# Nanobody mutations against a DUF374 protein

The target was a DUF374 domain-containing protein from Pseudomonadota.

Target sequence: MDELQAIESISASMRRIFEKVLVATDVKGTSGTCIYASILLQQSLDRFGGCETVVRGGDGLSDGGVRDMVGVWHGHYWVEGVTSSGTPFLADISADQFGWPSVVVLPLAEARSRYVPGNDEPCGQAVEDETRRMVQALET

Starting nanobody, numbered sequentially: QLQLVESGGGLVQAGGSMRLSCAASGSVFVIIEGWHRQAPGKQRELVAAIFDDAIIYDDSVKGRFTISRDNTKNTVYLQMNSLKVEDTAVYYCARYLLGRGLKTYWGQGTQVTVSS

Here is the predicted structure of the unmutated complex.
Amino acid sequence: MDELQAIESISASMRRIFEKVLVATDVKGTSGTCIYASILLQQSLDRFGGCETVVRGGDGLSDGGVRDMVGVWHGHYWVEGVTSSGTPFLADISADQFGWPSVVVLPLAEARSRYVPGNDEPCGQAVEDETRRMVQALET
Amino acid sequence: QLQLVESGGGLVQAGGSMRLSCAASGSVFVIIEGWHRQAPGKQRELVAAIFDDAIIYDDSVKGRFTISRDNTKNTVYLQMNSLKVEDTAVYYCARYLLGRGLKTYWGQGTQVTVSS
Repeated sequence: MDELQAIESISASMRRIFEKVLVATDVKGTSGTCIYASILLQQSLDRFGGCETVVRGGDGLSDGGVRDMVGVWHGHYWVEGVTSSGTPFLADISADQFGWPSVVVLPLAEARSRYVPGNDEPCGQAVEDETRRMVQALET
Repeated sequence: QLQLVESGGGLVQAGGSMRLSCAASGSVFVIIEGWHRQAPGKQRELVAAIFDDAIIYDDSVKGRFTISRDNTKNTVYLQMNSLKVEDTAVYYCARYLLGRGLKTYWGQGTQVTVSS
């Protein structure tokens, strides 16, 4: 199986799991939940996909983001990584809010026409804060 | 609370087969299940994982090990064939809760020893 196809398979499964979580927690749609989705995907790909991954993102203004189907930029979070053979890739399981497929897995160079990462420090802090909140919620 | 109990480990000759079982008690929303192993002096490593509709194997066991699930018994299995001395390790089952975060529950571990 192609390495990107394996990553697509995990990502598709994680999208379906994410949808079940949204239903179980009574959260409508994927808008505003992209950091949760990105953290879960990153952890799953890192743990199960044999790749090194990180959450990236931007604010859709002056600090990166994602371009929708009609060319408008938005704030968003997604996953970037490197396969075990060294191939850089991007994965996003909440891209449907922007008119793209719900699961996007692309070679990183190709993904740059849609995804521009912002500064790593603000993104990293947001990810750390949200991961802590997620872990604390599970302990109740 | 989720409790995981592994069984089926022991001593086996190289080339042999063994099936590990991981029974779960408790009622929690569990979507991802897996097996890990830890050889002496090494870090715990993923062996196999089963998702909603995907299965992942470490390359070192692909083609020899099979993960499966029996939903009626809330049990996950690891069928290990063509065992090698290098497969000697403590094997741990894991369940991953995907609520508002990812939390891993571990079993106590079962020793698998492959002798030449």

All structures and binding effects described here were computed rather than measured.

## The binder's three CDR loops

The first variant put tyrosine in place of Asp53 in the binder's CDR2, and it underperformed the starting reference in silico. It exchanged a negative charge for an aromatic ring, but neither design could be placed reliably on the target, so the cause was unclear.

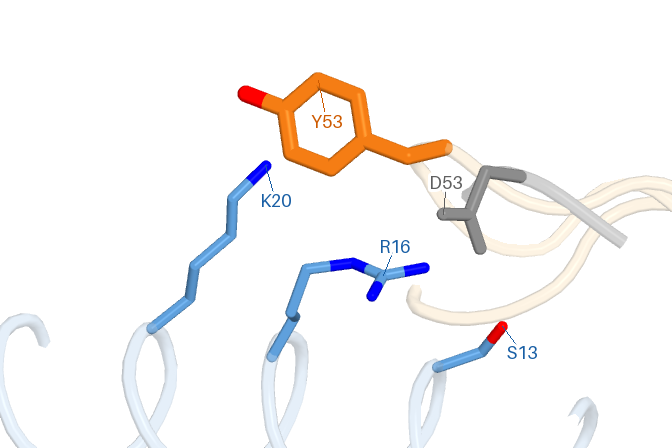
Tyrosine (orange, new) in place of binder Asp53 (gray, old), with target Ser13, Arg16 and Lys20 in blue. The close-ups each come from a single predicted structure, whose polar contacts are dashed; the text follows the consensus of the predictions, so the two can differ.

With alanine in place of Leu98 and isoleucine in place of Gly99 in CDR3, predicted affinity rose, and this became the reference. A defined binding mode emerged: Ala98 touched target Leu40 and made a backbone hydrogen bond to target Tyr36, while Ile99 lay against target Glu139. This comparison could not separate the two contributions.

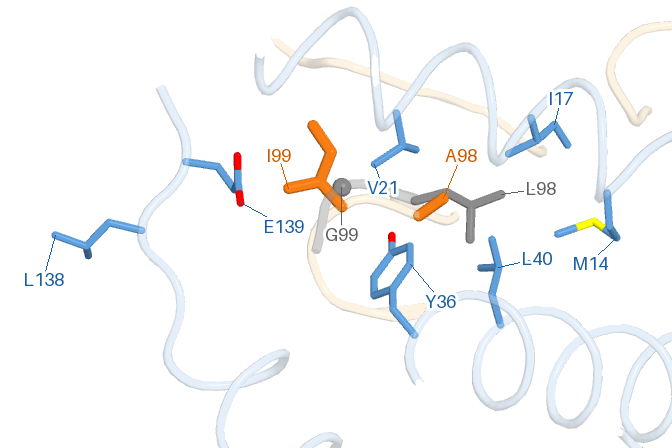
Alanine and isoleucine in place of binder Leu98 and Gly99, with target Tyr36, Leu40 and Glu139.

Tryptophan in place of Arg100 and lysine in place of Leu102 made predicted affinity fall sharply. Arg100 had hydrogen-bonded to the backbone of target Ala137, and Leu102 had nestled among target Leu40, Gln43, Ser44 and Arg47. Afterwards, the binder's placement was uncertain. Burying a positive charge beside target Arg47 was a plausible cause, though tryptophan may have contributed.

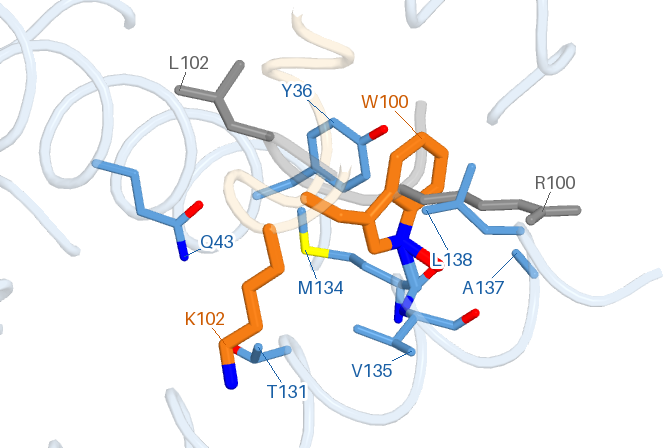
Tryptophan and lysine in place of binder Arg100 and Leu102, with target Tyr36, Gln43, Ala137 and Leu138.

A variant with serine in place of Phe29 in CDR1 and alanine in place of Arg100 outperformed the reference in silico and replaced it. Ala100 traded arginine's hydrogen bond for nonpolar contact with target Leu138. Phe29 had covered target Lys20, Val21 and Ala24; serine only grazed the last, while binder Val30 took over the other two.

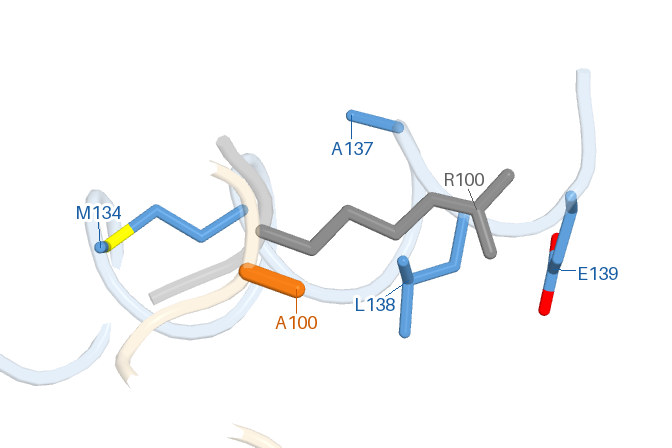
Alanine in place of binder Arg100, with target Met134, Ala137, Leu138 and Glu139.

Restoring phenylalanine in place of Ser29 left predicted affinity about level, so serine stayed. The ring found no lasting partner where serine had brushed target Ala24. This pointed to binder Ala100 as the likelier source of the preceding gain.

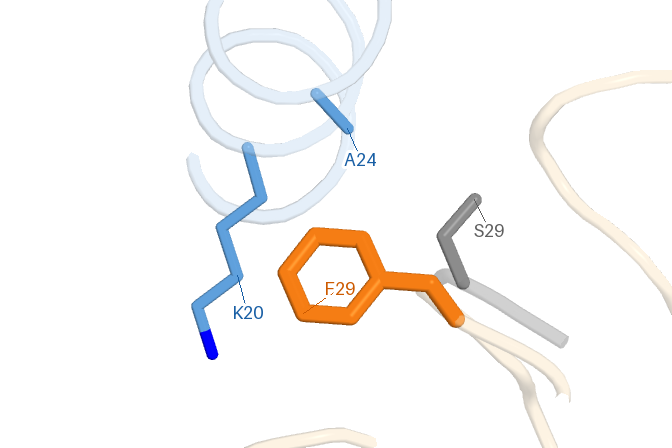
Phenylalanine in place of binder Ser29, with target Lys20 and Ala24.

Glycine in place of Ile99 was expected to give a weaker binder. In this reference, isoleucine rested on target Thr25 and made a backbone hydrogen bond to target Tyr36, whereas glycine made only glancing contacts. The branched side chain probably supplied both packing and restraint on the loop.

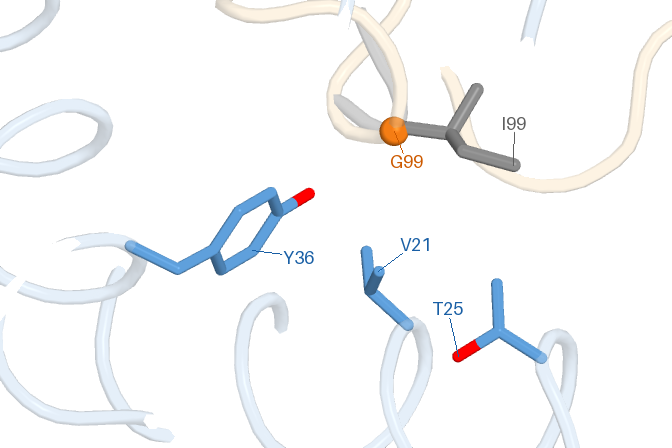
Glycine in place of binder Ile99, with target Val21, Thr25 and Tyr36.

## The target's N-terminal helix and the Phe48 patch

Leucine in place of Ala54 in CDR2 raised predicted affinity and was carried forward. Alanine had scarcely reached target Ser13, while leucine spread across target Ser9, Ile10 and Ser13. The longer side chain likely shielded more of this helix from water, particularly the nonpolar isoleucine.

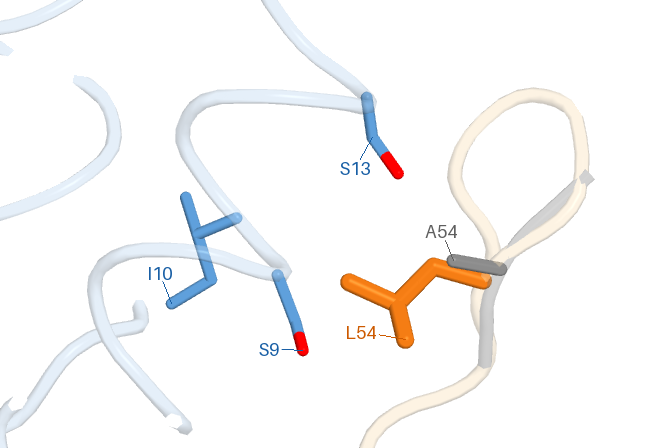
Leucine in place of binder Ala54, with target Ser9, Ile10 and Ser13.

With methionine in place of Tyr96 in CDR3, the design underperformed in silico. Tyrosine had leaned on target Phe48; methionine kept that contact and also reached target Gln43, Ser44 and Arg47. However, binder Val30 and Ile32 lost contacts on the N-terminal helix as others formed. The rigid ring may have supported the interface better than a flexible chain with more partners.

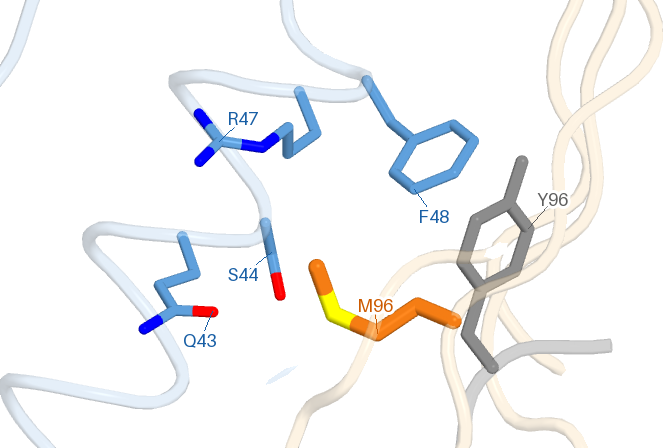
Methionine in place of binder Tyr96, with target Gln43, Ser44, Arg47 and Phe48.

Next came methionine in place of Leu97 and tyrosine in place of Thr104, and predicted affinity fell steeply. Binder position 97 still touched target Leu138, while position 104 still hydrogen-bonded to target Arg47 and now packed against it too. These contacts neither explained the loss nor singled out one mutation.

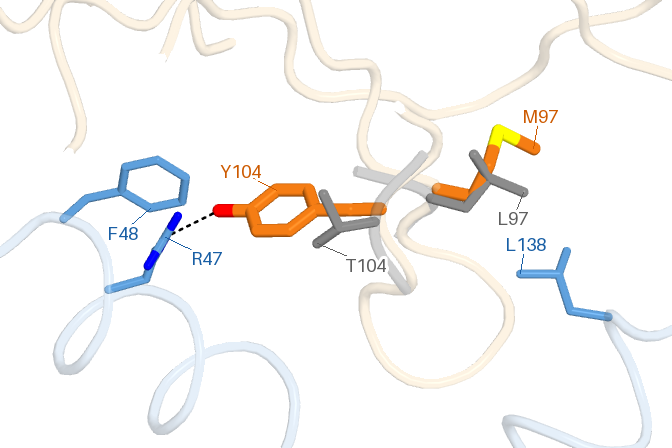
Methionine and tyrosine in place of binder Leu97 and Thr104, with target Arg47, Phe48 and Leu138.

The variant with tryptophan in place of Asp53 was expected to be a much weaker binder. A hydrogen bond to target Ser13 remained, but the salt bridge to target Arg16 gave way to packing. The binder also shifted, and its Asp52 lost a salt bridge to the same arginine. The bulky ring seemed to fit only at its neighbour's expense.

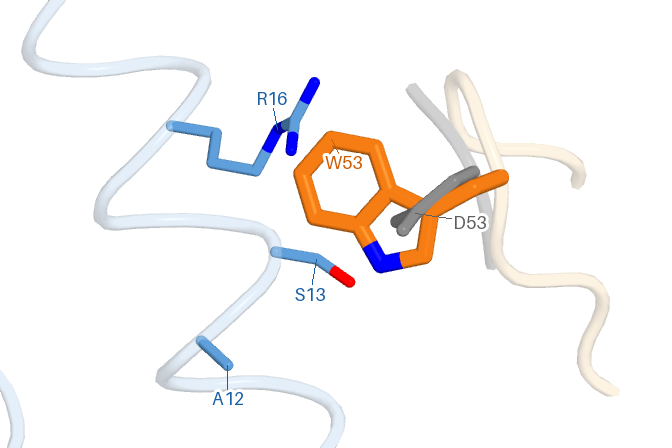
Tryptophan in place of binder Asp53, with target Ala12, Ser13 and Arg16.

Valine in place of Ile32 in CDR1 underperformed by a wide margin in silico. Isoleucine had spanned target Met14, Ile17 and Phe48, but valine reached only the phenylalanine, and binder Asp52 again lost its bridge to target Arg16. Removing a single carbon apparently left this hydrophobic cluster underfilled.

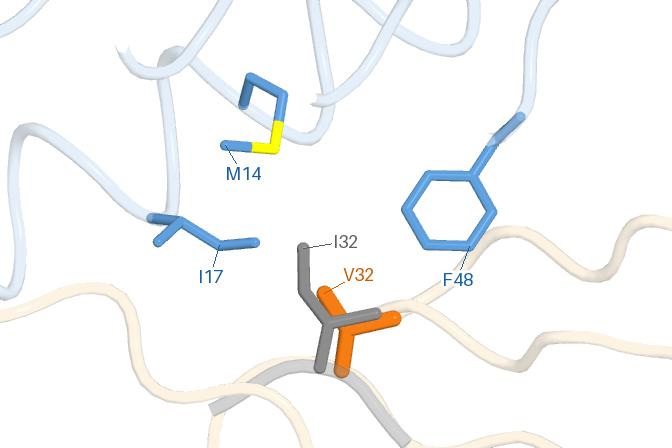
Valine in place of binder Ile32, with target Met14, Ile17 and Phe48.

## CDR3 around target Tyr36

When glycine in place of Ile99 was paired with leucine in place of Ala100, predicted affinity fell. Glycine gave up isoleucine's packing against target Val21 and Leu138 and its backbone hydrogen bond to target Tyr36. Leu100 merely touched target Leu138, as alanine had. The result was consistent with glycine's earlier effect, leaving leucine's own role uncertain.

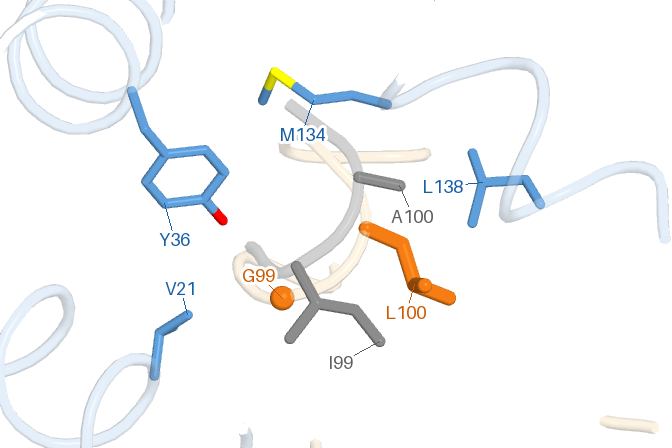
Glycine and leucine in place of binder Ile99 and Ala100, with target Val21, Tyr36, Met134 and Leu138.

Phenylalanine in place of Ala98 brought a large fall in predicted affinity. The backbone hydrogen bond to target Tyr36 survived, and the ring reached target Met14, Ile17, Val21 and Leu40. Yet binder Leu54, Leu97 and Ile99 each lost packing, suggesting that the ring wedged other parts of the interface apart.

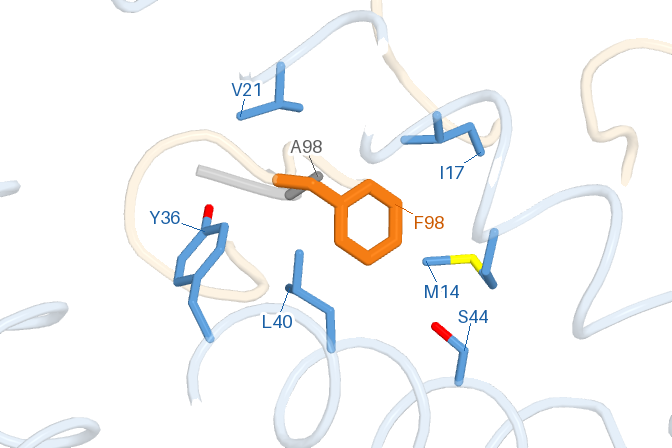
Phenylalanine in place of binder Ala98, with target Met14, Ile17, Val21, Tyr36 and Leu40.

## CDR2 around target Ser13 and Arg16

With glycine in place of Asp52, the design was expected to be a weaker binder. Aspartate had formed salt bridges with target Arg16 and Lys20, whereas glycine held no persistent contact. A carboxylate probably suited these positive charges, which lay one helical turn apart.

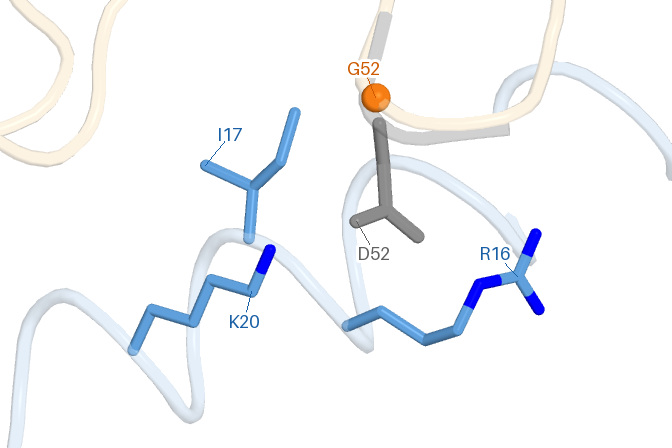
Glycine in place of binder Asp52, with target Arg16, Ile17 and Lys20.

Glycine in place of Asp53 roughly matched the reference in silico and was not adopted. It lost a hydrogen bond to target Ser13 and a salt bridge to target Arg16, while binder Asp52 gained contact with target Ile17. The charge at position 53 therefore looked dispensable, making bulk the likelier problem with tryptophan, and possibly with tyrosine.

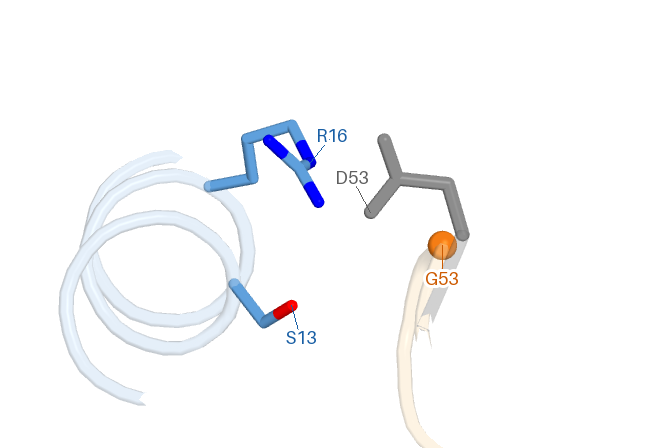
Glycine in place of binder Asp53, with target Ser13 and Arg16.

Leucine in place of Phe51 was expected to make a stronger binder, and this variant became the reference. Phenylalanine had pressed against target Ser13, Met14 and Phe48. Leucine kept the last contact and formed a backbone hydrogen bond to target Ser13, while binder Asp52 settled against target Ile17. The smaller side chain may have let CDR2 sit closer to the helix.

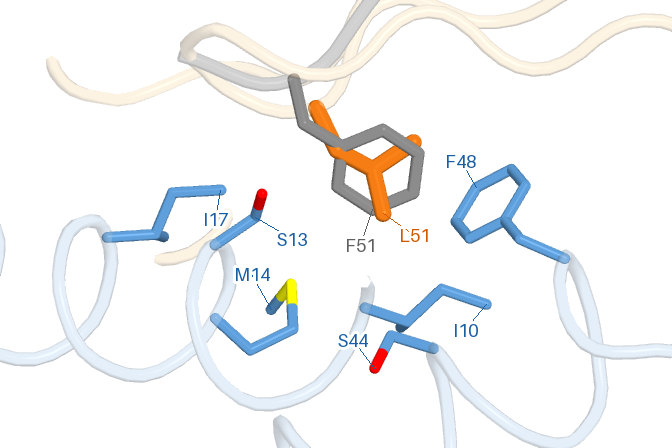
Leucine in place of binder Phe51, with target Ser13, Met14, Ile17 and Phe48.

## The target's C-terminal helix

Arginine in place of Lys103 in CDR3 made little difference to predicted affinity, and lysine was retained. Lysine had skimmed target Val135 and Leu138, while arginine lay more fully against the latter. Both carried a positive charge, and the extra contact apparently added little.

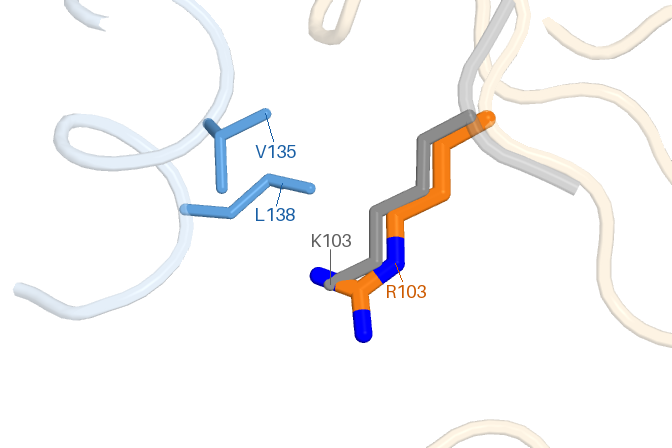
Arginine in place of binder Lys103, with target Val135 and Leu138.

## The interface as a whole

The best design carried Ser29, Leu51, Leu54, Ala98, Ile99 and Ala100. It far outperformed the start in silico, and its interface was modelled with confidence.

Final sequence: QLQLVESGGGLVQAGGSMRLSCAASGSVSVIIEGWHRQAPGKQRELVAAILDDLIIYDDSVKGRFTISRDNTKNTVYLQMNSLKVEDTAVYYCARYLAIAGLKTYWGQGTQVTVSS

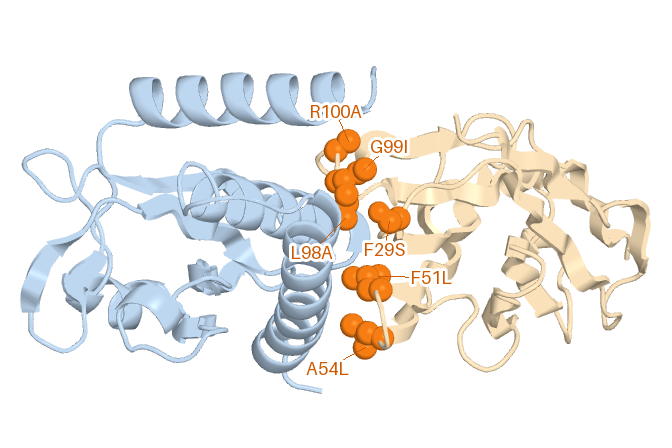
The final complex, with the target pale blue, the binder pale orange and side chains that differ from the start as orange spheres.

The predictions favored a largely hydrophobic binder surface with closely matched side-chain sizes. Around target Phe48, that meant isoleucine at binder position 32, leucine at 51 and tyrosine at 96. Along the N-terminal helix, they favored leucine's reach at 54 and an acidic residue at 52 facing target Arg16 and Lys20, with binder Val30 packing nearby.

In CDR3, they favored a small residue at 98, a branched hydrophobic one at 99 and probably alanine at 100. Binder Leu97 lay against target Leu138, and binder Leu102 and Thr104 engaged target Arg47, although none of these three was mutated alone.

Binder positions 29 and 103 tolerated the alternatives tried. The predictions argued against bulky aromatics at 53 or 98, glycine at 52 or 99, methionine at 96 and shortening Ile32. Added contacts were often a poor trade when existing ones were displaced.